User: The target is a 2Fe-2S ferredoxin from Nitrospirota.

Target sequence: MSMPHVTFLHSQGRSGSVPRNTTLLDAAKELGFPLNHDCGGNASCTTCRVEVQSGGEHLSEIDFEEQDLLDREALSEPWHRLGCQAKVLGDVIVKVPETKWAAPTTEKSEAQGVDIR

Starting nanobody, numbered sequentially along the chain: QVQLVESGGGLVQAGGSLRLSCAASGSDDDMRYAGWYRQAPGKQREVVATSRDGRPPEYADSVKGRFTISRDNDKNTVDLQMNNLKPEDTADYYCRALFLLPGGLYANYWGQGTQVTVSS

Here is the predicted structure of the unmutated complex.
């Protein structure tokens, strides 16, 4: 069985194969792409969010708790997923939001230590 | 465009029953999750009951044994049967649904709410 292929679209993006049931966050770590995860992957923030471009049917099903977090941040569009919650079950392409000059004003942008744009 | 419309709210004496109904319109897509939430004055909205395909319904502890959620996929409805109502159940009740769209995407909708008042 071939492993799912994950593509992270970003100016510093990566792609590669990961085991089934790997979260997008863990997949990013394995591929060397530093997806933001301010809450440590505990589903209490939206900094690990991604935008599904294709293969969304190959991600684990969203639940109300994940959707509630997205709604709190006004991220209600259907293509939003939290990278710490979505598990990869097949090939998928996700877009990672680029960092902007004015957007991050917190220590966390520096604490990442890697450009996630 | 999906609309969720609640009905069945009203005034009822403690110990009584009401049946809330939520009808979804305007979608050919698959309703994967449906749920009922409530919000009492001055309190945060809380989950009451949820129904997910392939799983047993889940309920808030405060309503277990008294409330039953059910779905009718042919009519695209989700109902909440509320028995043995207590004054503490007084709240605005909101229907919520997640629809599966093509490409594995999810659309989230809320109804506008229906008021339930339980008098002692």
């Amino acid at each position: 069985m071939s492993m799912p292929h994950v593509t992270f679209l970003h100016s510093q993006g990566r792609s590669g194969s990961v085991p089934r049931n790997t979260t997008l966050l863990d997949a990013a770590k394995e591929l060397g792409f530093p997806l933001n995860h301010d809450c440590g992957g505990n589903a209490s923030c939206t900094t690990c969010r991604v935008e599904v471009q294709s293969g969304g049917e190959h991600l684990s099903e969203i639940d109300f708790e994940e959707q509630d977090l997205l709604d709190r941040e006004a991220l209600s569009e259907p293509w939003h997923r939290l990278g710490c919650q979505a598990k990869v079950l097949g090939d998928v392409i996700v877009k990672v939001p680029e960092t902007k000059w004015a957007a991050p004003t917190t220590e966390k942008s520096e604490a990442q230590g890697v450009d996630i744009r | 465009q999906v609309q969720l419309v609640e009905s069945g709210g009203g005034l009822v004496q403690a110990g009584g029953s009401l049946r809330l109904s939520c009808a979804a319109s305007g979608s050919d897509d698959d309703m994967r999750y449906a749920g009922w939430y409530r919000q009492a004055p001055g309190k945060q909205r809380e989950v009451v009951a949820t129904s997910r395909d392939g799983r047993p319904p889940e309920y808030a502890d405060s309503v277990k044994g008294r409330f039953t959620i059910s779905r009718d996929n042919d009519k695209n409805t989700v109902d909440l049967q509320m028995n043995n109502l207590k004054p503490e159940d007084t709240a605005d009740y909101y229907c919520r649904a997640l629809f599966l769209l093509p490409g594995g995407l999810y659309a989230n909708y809320w109804g506008q709410g229906t008021q339930v008042t339980v008098s002692s």

Reply: Every structure and outcome here comes from computational prediction, with no laboratory measurement behind it.

User: Assume L98→I is introduced in the binder's CDR3. Is binding predicted to drop?

Reply: Yes, sharply, and the starting design remains the incumbent. L98 rests against target F64 and Q67, whereas the variant has no reliable pose. Isoleucine is just as hydrophobic but branches closer to the backbone, which may spoil the fit among these particular neighbours.

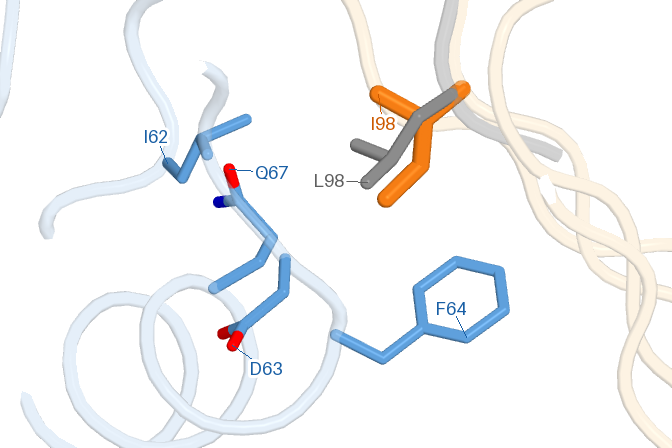
L98→I is overlaid on the earlier pose near target F64 and Q67, with the old side chain gray, the new one orange and target residues blue. Throughout, dashed lines are the polar contacts of just the one model drawn; a bond that most other predictions lack is treated as absent in the text.

User: Compare Y106→D, also in CDR3, with the incumbent. Which binds more tightly?

Reply: The incumbent is predicted to, by a wide margin. Y106 lies against target E61 and I62 and makes a backbone hydrogen bond with target P78. The variant cannot be placed with confidence. Aspartate removes the ring and brings negative charge toward a glutamate, either of which could hurt.

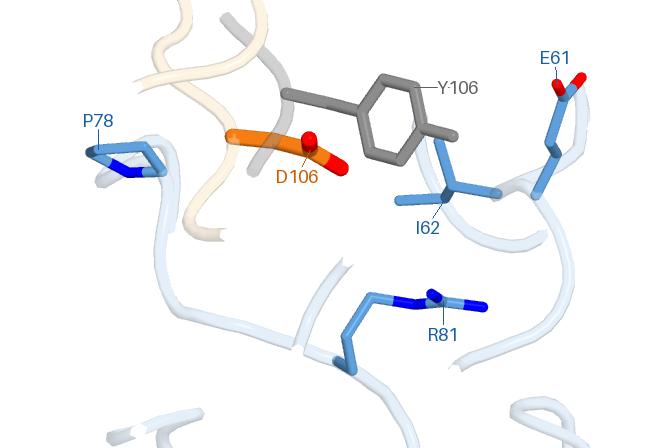
Y106→D is shown with target E61, I62, P78 and R81.

User: How does Y33→E/L105→P affect the bound state?

Reply: It is predicted to be greatly destabilised. Y33 in CDR1 covers target D63 and F64, while L105 in CDR3 sits against target V52, P78 and W79. No dependable complex emerges. Glutamate may repel the acidic surface and proline may distort the loop, but their effects cannot be separated.

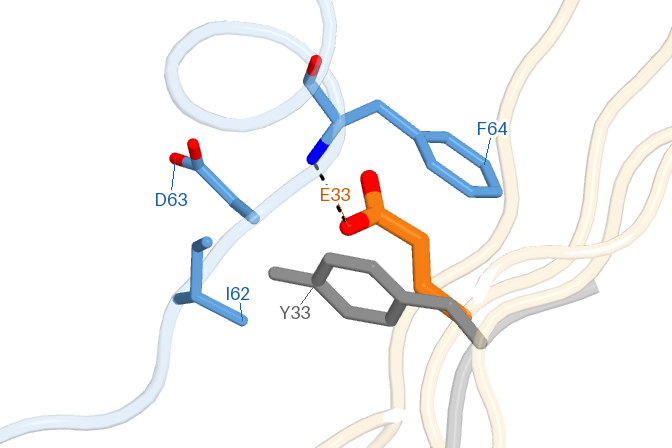
Y33→E is shown with target I62, D63 and F64.

User: Suppose L98→P is introduced. Does binding drop?

Reply: Yes, it is predicted to fall steeply. The leucine's contacts with target F64 and Q67 give way to an uncertain pose. Proline has less reach and no backbone NH, so it plausibly disturbs both the packing and the shape of CDR3.

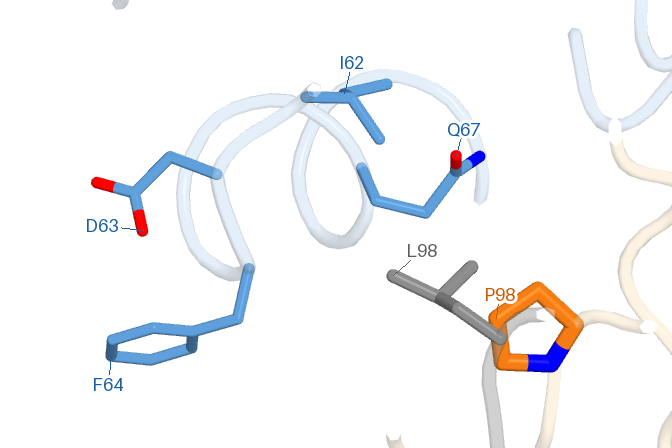
L98→P is shown near target F64 and Q67.

User: Which binds more tightly, N108→S in CDR3 or the incumbent?

Reply: The variant is predicted to, and it becomes the incumbent. Serine keeps asparagine's contact with target Q67 but gives up its hydrogen bond to target D71. Elsewhere, binder L105 loses target W79, while binder Y33 gains hydrogen bonds to target E61 and the I62 backbone. The smaller residue may let the binder settle differently, though the local contacts alone don't explain the gain.

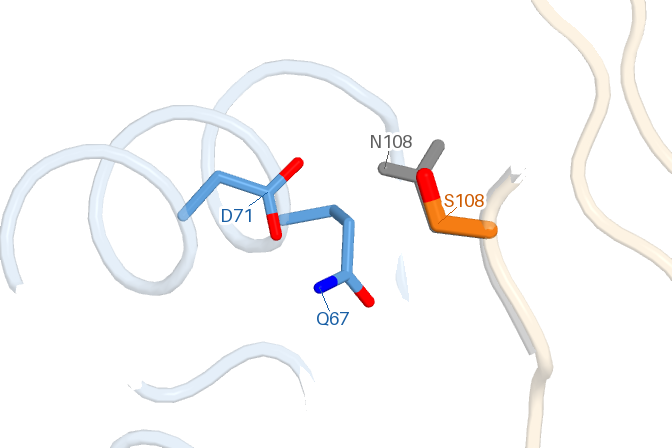
N108→S is shown with target Q67 and D71.

User: What is the impact of D30→S/Y33→K, both in CDR1?

Reply: The modelled bound state is essentially unaltered, so neither swap is kept. Position 30 has no lasting target contact either way. K33 retains the tyrosine's contact with target F64 and its bond to the I62 backbone, and forms salt bridges with target E61 and D63. However, binder R52 loses its bridge to E61 and binder Y37 lets go of target D68, so gains and losses may cancel.

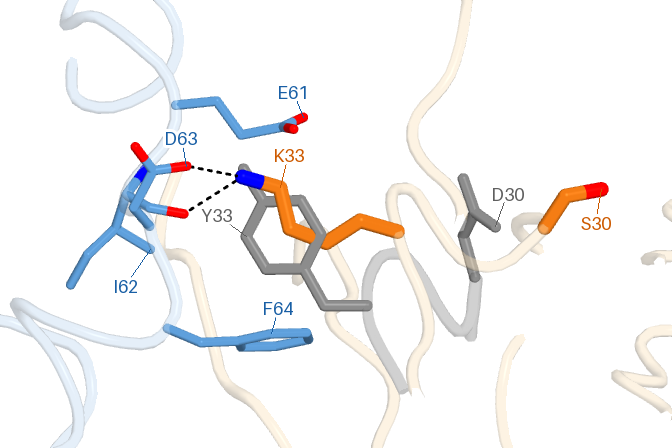
D30→S/Y33→K is shown with target E61, I62, D63 and F64.

User: Assume L101→F/Y106→H is introduced in CDR3. Is binding expected to drop?

Reply: Yes, a large drop is predicted. In the incumbent, L101 meets target P78 and Y106 meets target E61 and I62, but the variant finds no convincing pose. Phenylalanine could crowd the proline, or histidine could cover less surface than tyrosine.

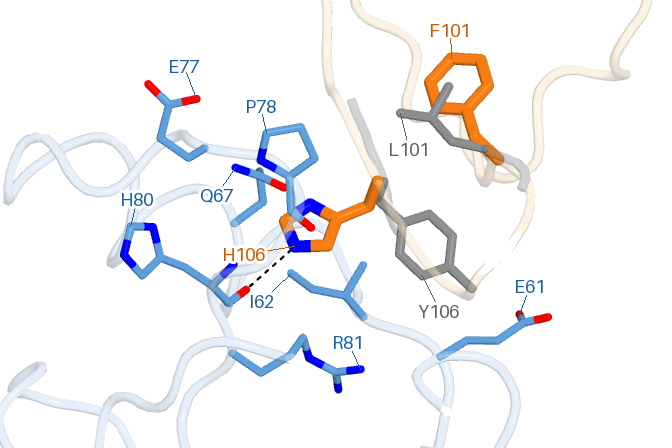
L101→F/Y106→H is shown near target E61, I62 and P78.

User: How does R52→Y/G104→T compare with the incumbent?

Reply: The incumbent is predicted to bind far more tightly. Binder R52 in CDR2 forms a salt bridge with target E61, and G104 in CDR3 grazes target G56 and E57. The variant's placement is unresolved. Tyrosine cannot pair charges, and threonine may strain a turn suited to glycine, but neither is tested alone.

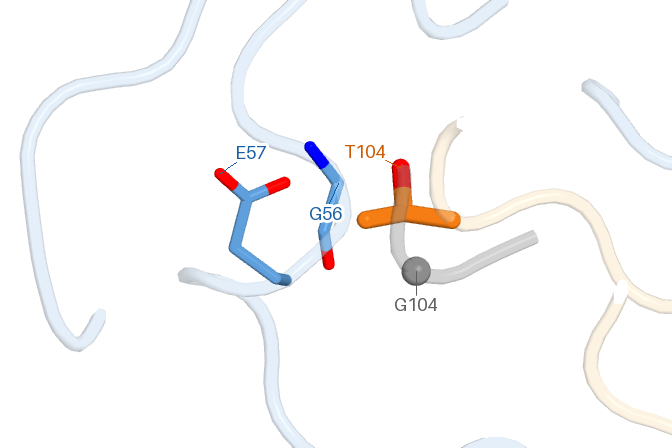
G104→T is overlaid on the earlier pose beside target G56 and E57.

User: How would you characterise the effect of T50→V/R52→Y/L98→V/G104→A?

Reply: The bound state is predicted to be destabilised. In CDR2, V50 touches target F64 as threonine does, while Y52 trades the bridge to target E61 for contact with F64. The shorter V98 loses F64 and only skims target Q67. A104 presses on target G56 and E57, and neighbouring binder G103 loses its backbone bond to G56. These losses may outweigh the added packing.

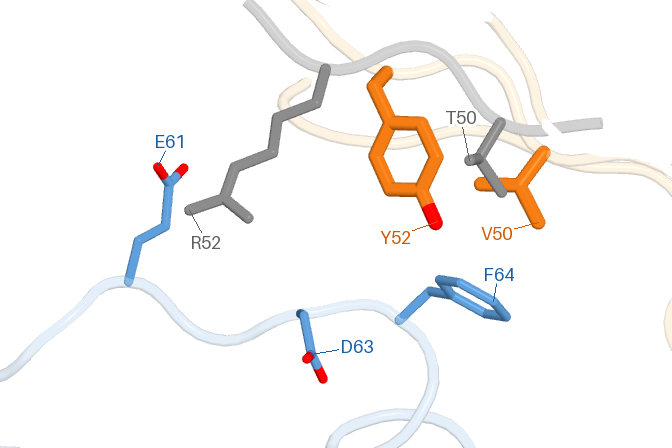
T50→V and R52→Y are shown with target E61, D63 and F64.

User: With A107→P in CDR3, does binding drop?

Reply: Yes, heavily in the prediction. A107 makes no persistent target contact, and the variant has no trustworthy pose, so contacts don't explain this. Proline may bend the backbone that positions binder Y106 and S108.

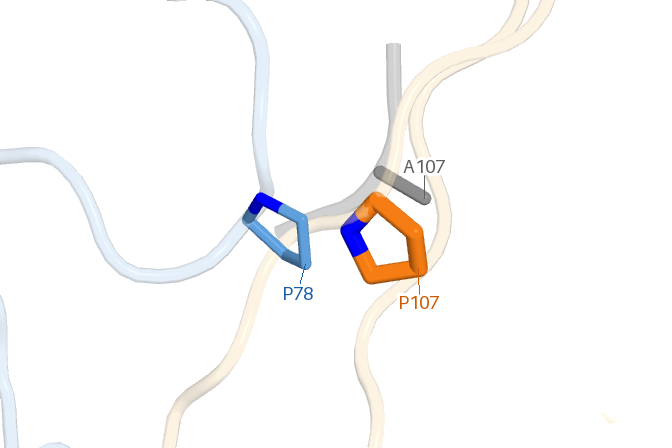
A107→P is shown with target P78.

User: Which binds more tightly, A34→H/G35→W in CDR1 or the incumbent?

Reply: The prediction favors the incumbent. Both original residues just brush target F64. H34 makes no stable contact, while W35 sits against that ring. Binder R96 then loses F64, binder Y37 loses contact with target D68, and binder R52 shifts its salt bridge from target E61 to D63. The extra bulk may displace useful neighbours.

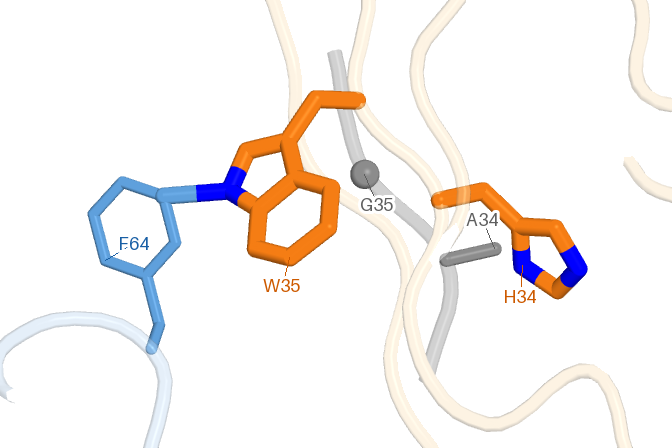
A34→H/G35→W is shown with target F64.

User: What does D30→S/L101→I do to the bound state?

Reply: It is predicted to stay about the same, and the incumbent stands. Position 30 again stays clear of the target, and I101 meets target P78 as leucine does, suggesting that either aliphatic shape suits it. Binder Y33 loses its hydrogen bonds to target E61 and I62 at no evident cost, so those may matter little.

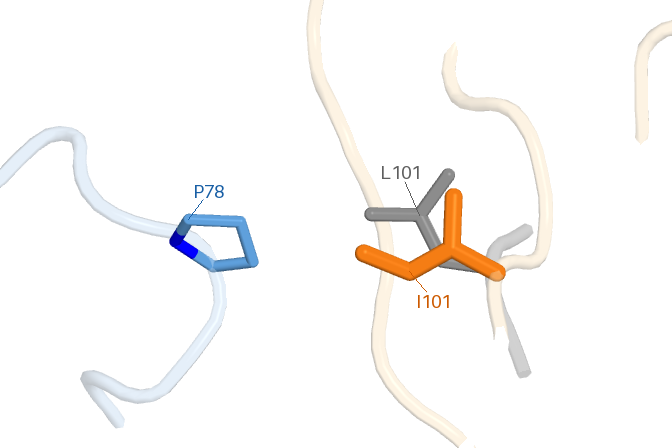
L101→I is shown with target P78.

User: Assume Y33→P/L98→Q/G103→V/L105→H is introduced. Does binding drop?

Reply: Yes, it is predicted to weaken. P33 keeps target F64 but loses the tyrosine's hold on E61 and I62. Q98 also keeps F64 and bonds to the target I62 backbone, while H105 bonds to the backbone of target V52. V103 loses glycine's backbone bonds to target G56 and E57, and binder R32 and R52 lose their bridges to E61. The new hydrogen bonds apparently fail to compensate.

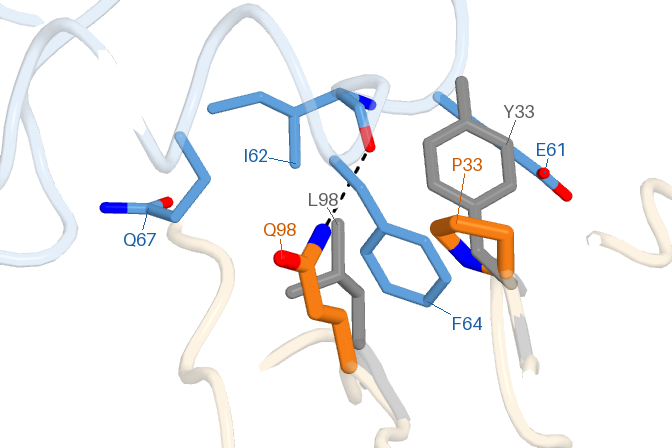
Y33→P and L98→Q are shown with target E61, I62, F64 and Q67, with the old binder overlaid on the new pose.

User: Compare Y33→F/G35→V/G103→A/G104→D with the incumbent. Which binds more tightly?

Reply: The incumbent, by a large predicted margin. Y33 and G35 border target F64, while G103 and G104 run along target G56 and E57. No credible pose results. Losing flexible glycines and putting aspartate near E57 are plausible causes, but no single swap can be blamed.

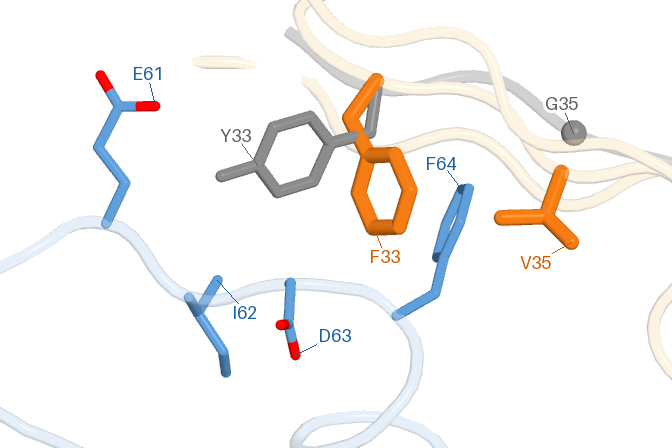
Y33→F and G35→V are overlaid on the earlier pose near target E61, I62, D63 and F64.

User: What is the impact of Y33→I/R52→Q?

Reply: The bound state is predicted to be greatly stabilised, making this the new incumbent. I33 drops the tyrosine's hydrogen bonds but still fits against target E61, I62 and F64. Q52 replaces the salt bridge to E61 with a hydrogen bond. Binder R32 and Y106 both add contacts with E61, and binder L105 regains target W79. The smaller side chains may allow closer seating, though the credit belongs to the pair.

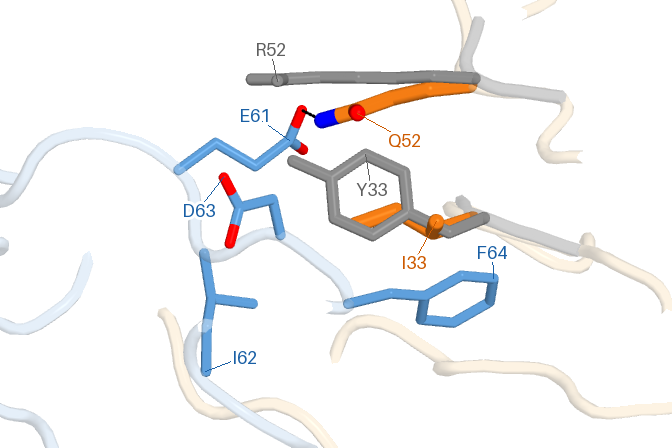
Y33→I/R52→Q is shown with target E61, I62, D63 and F64.

User: Suppose T50→A/D53→S/E58→W/L98→I is introduced. Is binding expected to drop?

Reply: No, it is predicted to rise, and all four swaps carry forward. In CDR2, A50 keeps contact with target F64, and two acids without steady contacts give way to S53, which grazes target E61, and W58, which leans on F64. I98 keeps target Q67 but leaves F64, as do binder Y37 and R96, while framework V47 joins it. Less negative charge and a new aromatic partner could both help. L98→I on its own is strongly unfavorable in the starting design, so its effect seems to depend on context.

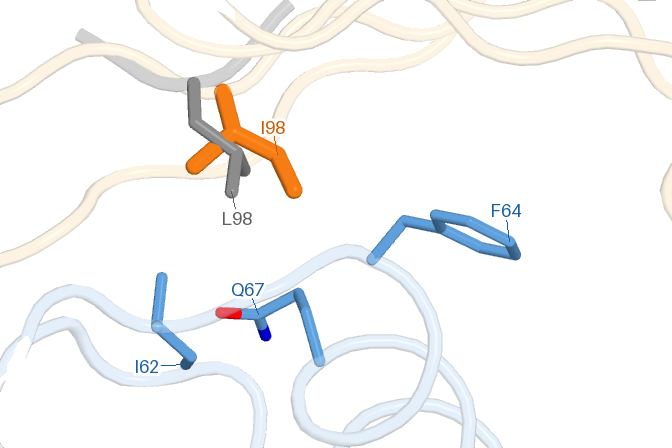
L98→I is shown with target I62, F64 and Q67.

User: Which binds more tightly, I33→P/Q52→K/S53→R/I98→L or the incumbent?

Reply: The incumbent is predicted to, by far. P33 still touches target I62 and F64, and L98 regains F64. K52 exchanges glutamine's hydrogen bonds to target E61 and the I62 backbone for a salt bridge with D63, while R53 bridges to E61. Yet binder W58 loses F64, L101 loses target P78, and G103 loses its bond to target E57. The added charge pairs may come at the expense of overall fit.

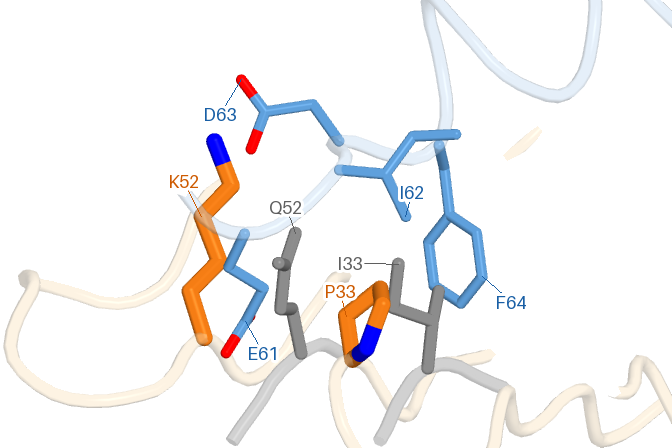
I33→P and Q52→K are shown with target E61, I62, D63 and F64.

User: How does R32→H/Q52→I/S53→V/G104→F affect the bound state?

Reply: It is predicted to be severely destabilised. H32 in CDR1 only skims target E61, where arginine forms a salt bridge. I52 and V53 make no lasting contact, so glutamine's hydrogen bonds vanish. F104 lies against target G56 and E57, but binder G103 loses its bond to G56 and binder W58 leaves target F64. Stripping E61 of polar partners is a likely contributor.

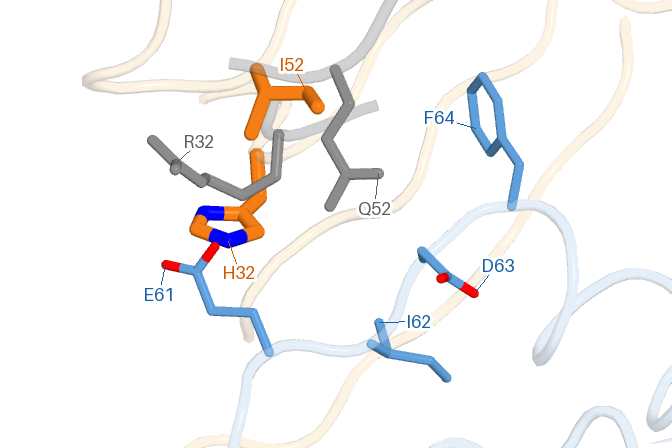
R32→H and Q52→I are shown with target E61, I62, D63 and F64.

User: Which design is best overall?

Reply: The one carrying Y33→I/T50→A/R52→Q/D53→S/E58→W/L98→I/N108→S. It has a confidently modelled interface and is predicted to bind far better than the start.

Its sequence is: QVQLVESGGGLVQAGGSLRLSCAASGSDDDMRIAGWYRQAPGKQREVVAASQSGRPPWYADSVKGRFTISRDNDKNTVDLQMNNLKPEDTADYYCRAIFLLPGGLYASYWGQGTQVTVSS

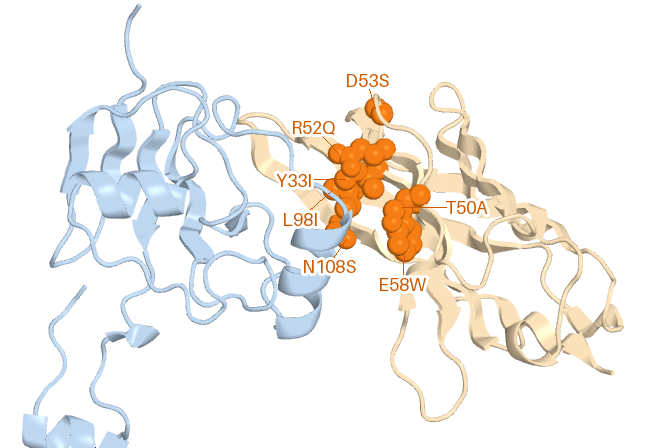
The final complex shows the target in pale blue and the binder in pale orange, with side chains that differ from the start as orange spheres.

User: What does this target want from a binder?

Reply: The predictions favor hydrophobic cover for target F64, supplied by binder I33, V47, A50 and W58, with polar partners for the acids around it. Binder R32 and Q52 engage target E61, binder R55 pairs with target D63, and binder R96 bridges target D68 and D71, helped at D68 by framework Y37.

In CDR3, they favor aliphatic L101 and L105 against the target's V52, P78 and W79 patch, aromatic Y106 over target E61 and I62, and I98 and a small S108 beside target Q67. Glycines at binder 103 and 104 appear to suit the backbone pairing with target G56 and E57.

They disfavor proline at binder 98 or 107 and aspartate at 106. Designs with glutamate at 33, a hydrophobic or aromatic residue at 52, bulk at 35 or either CDR3 glycine replaced also fare worse, though always alongside other swaps. Extra salt bridges bring no predicted gain where the surrounding contacts are lost.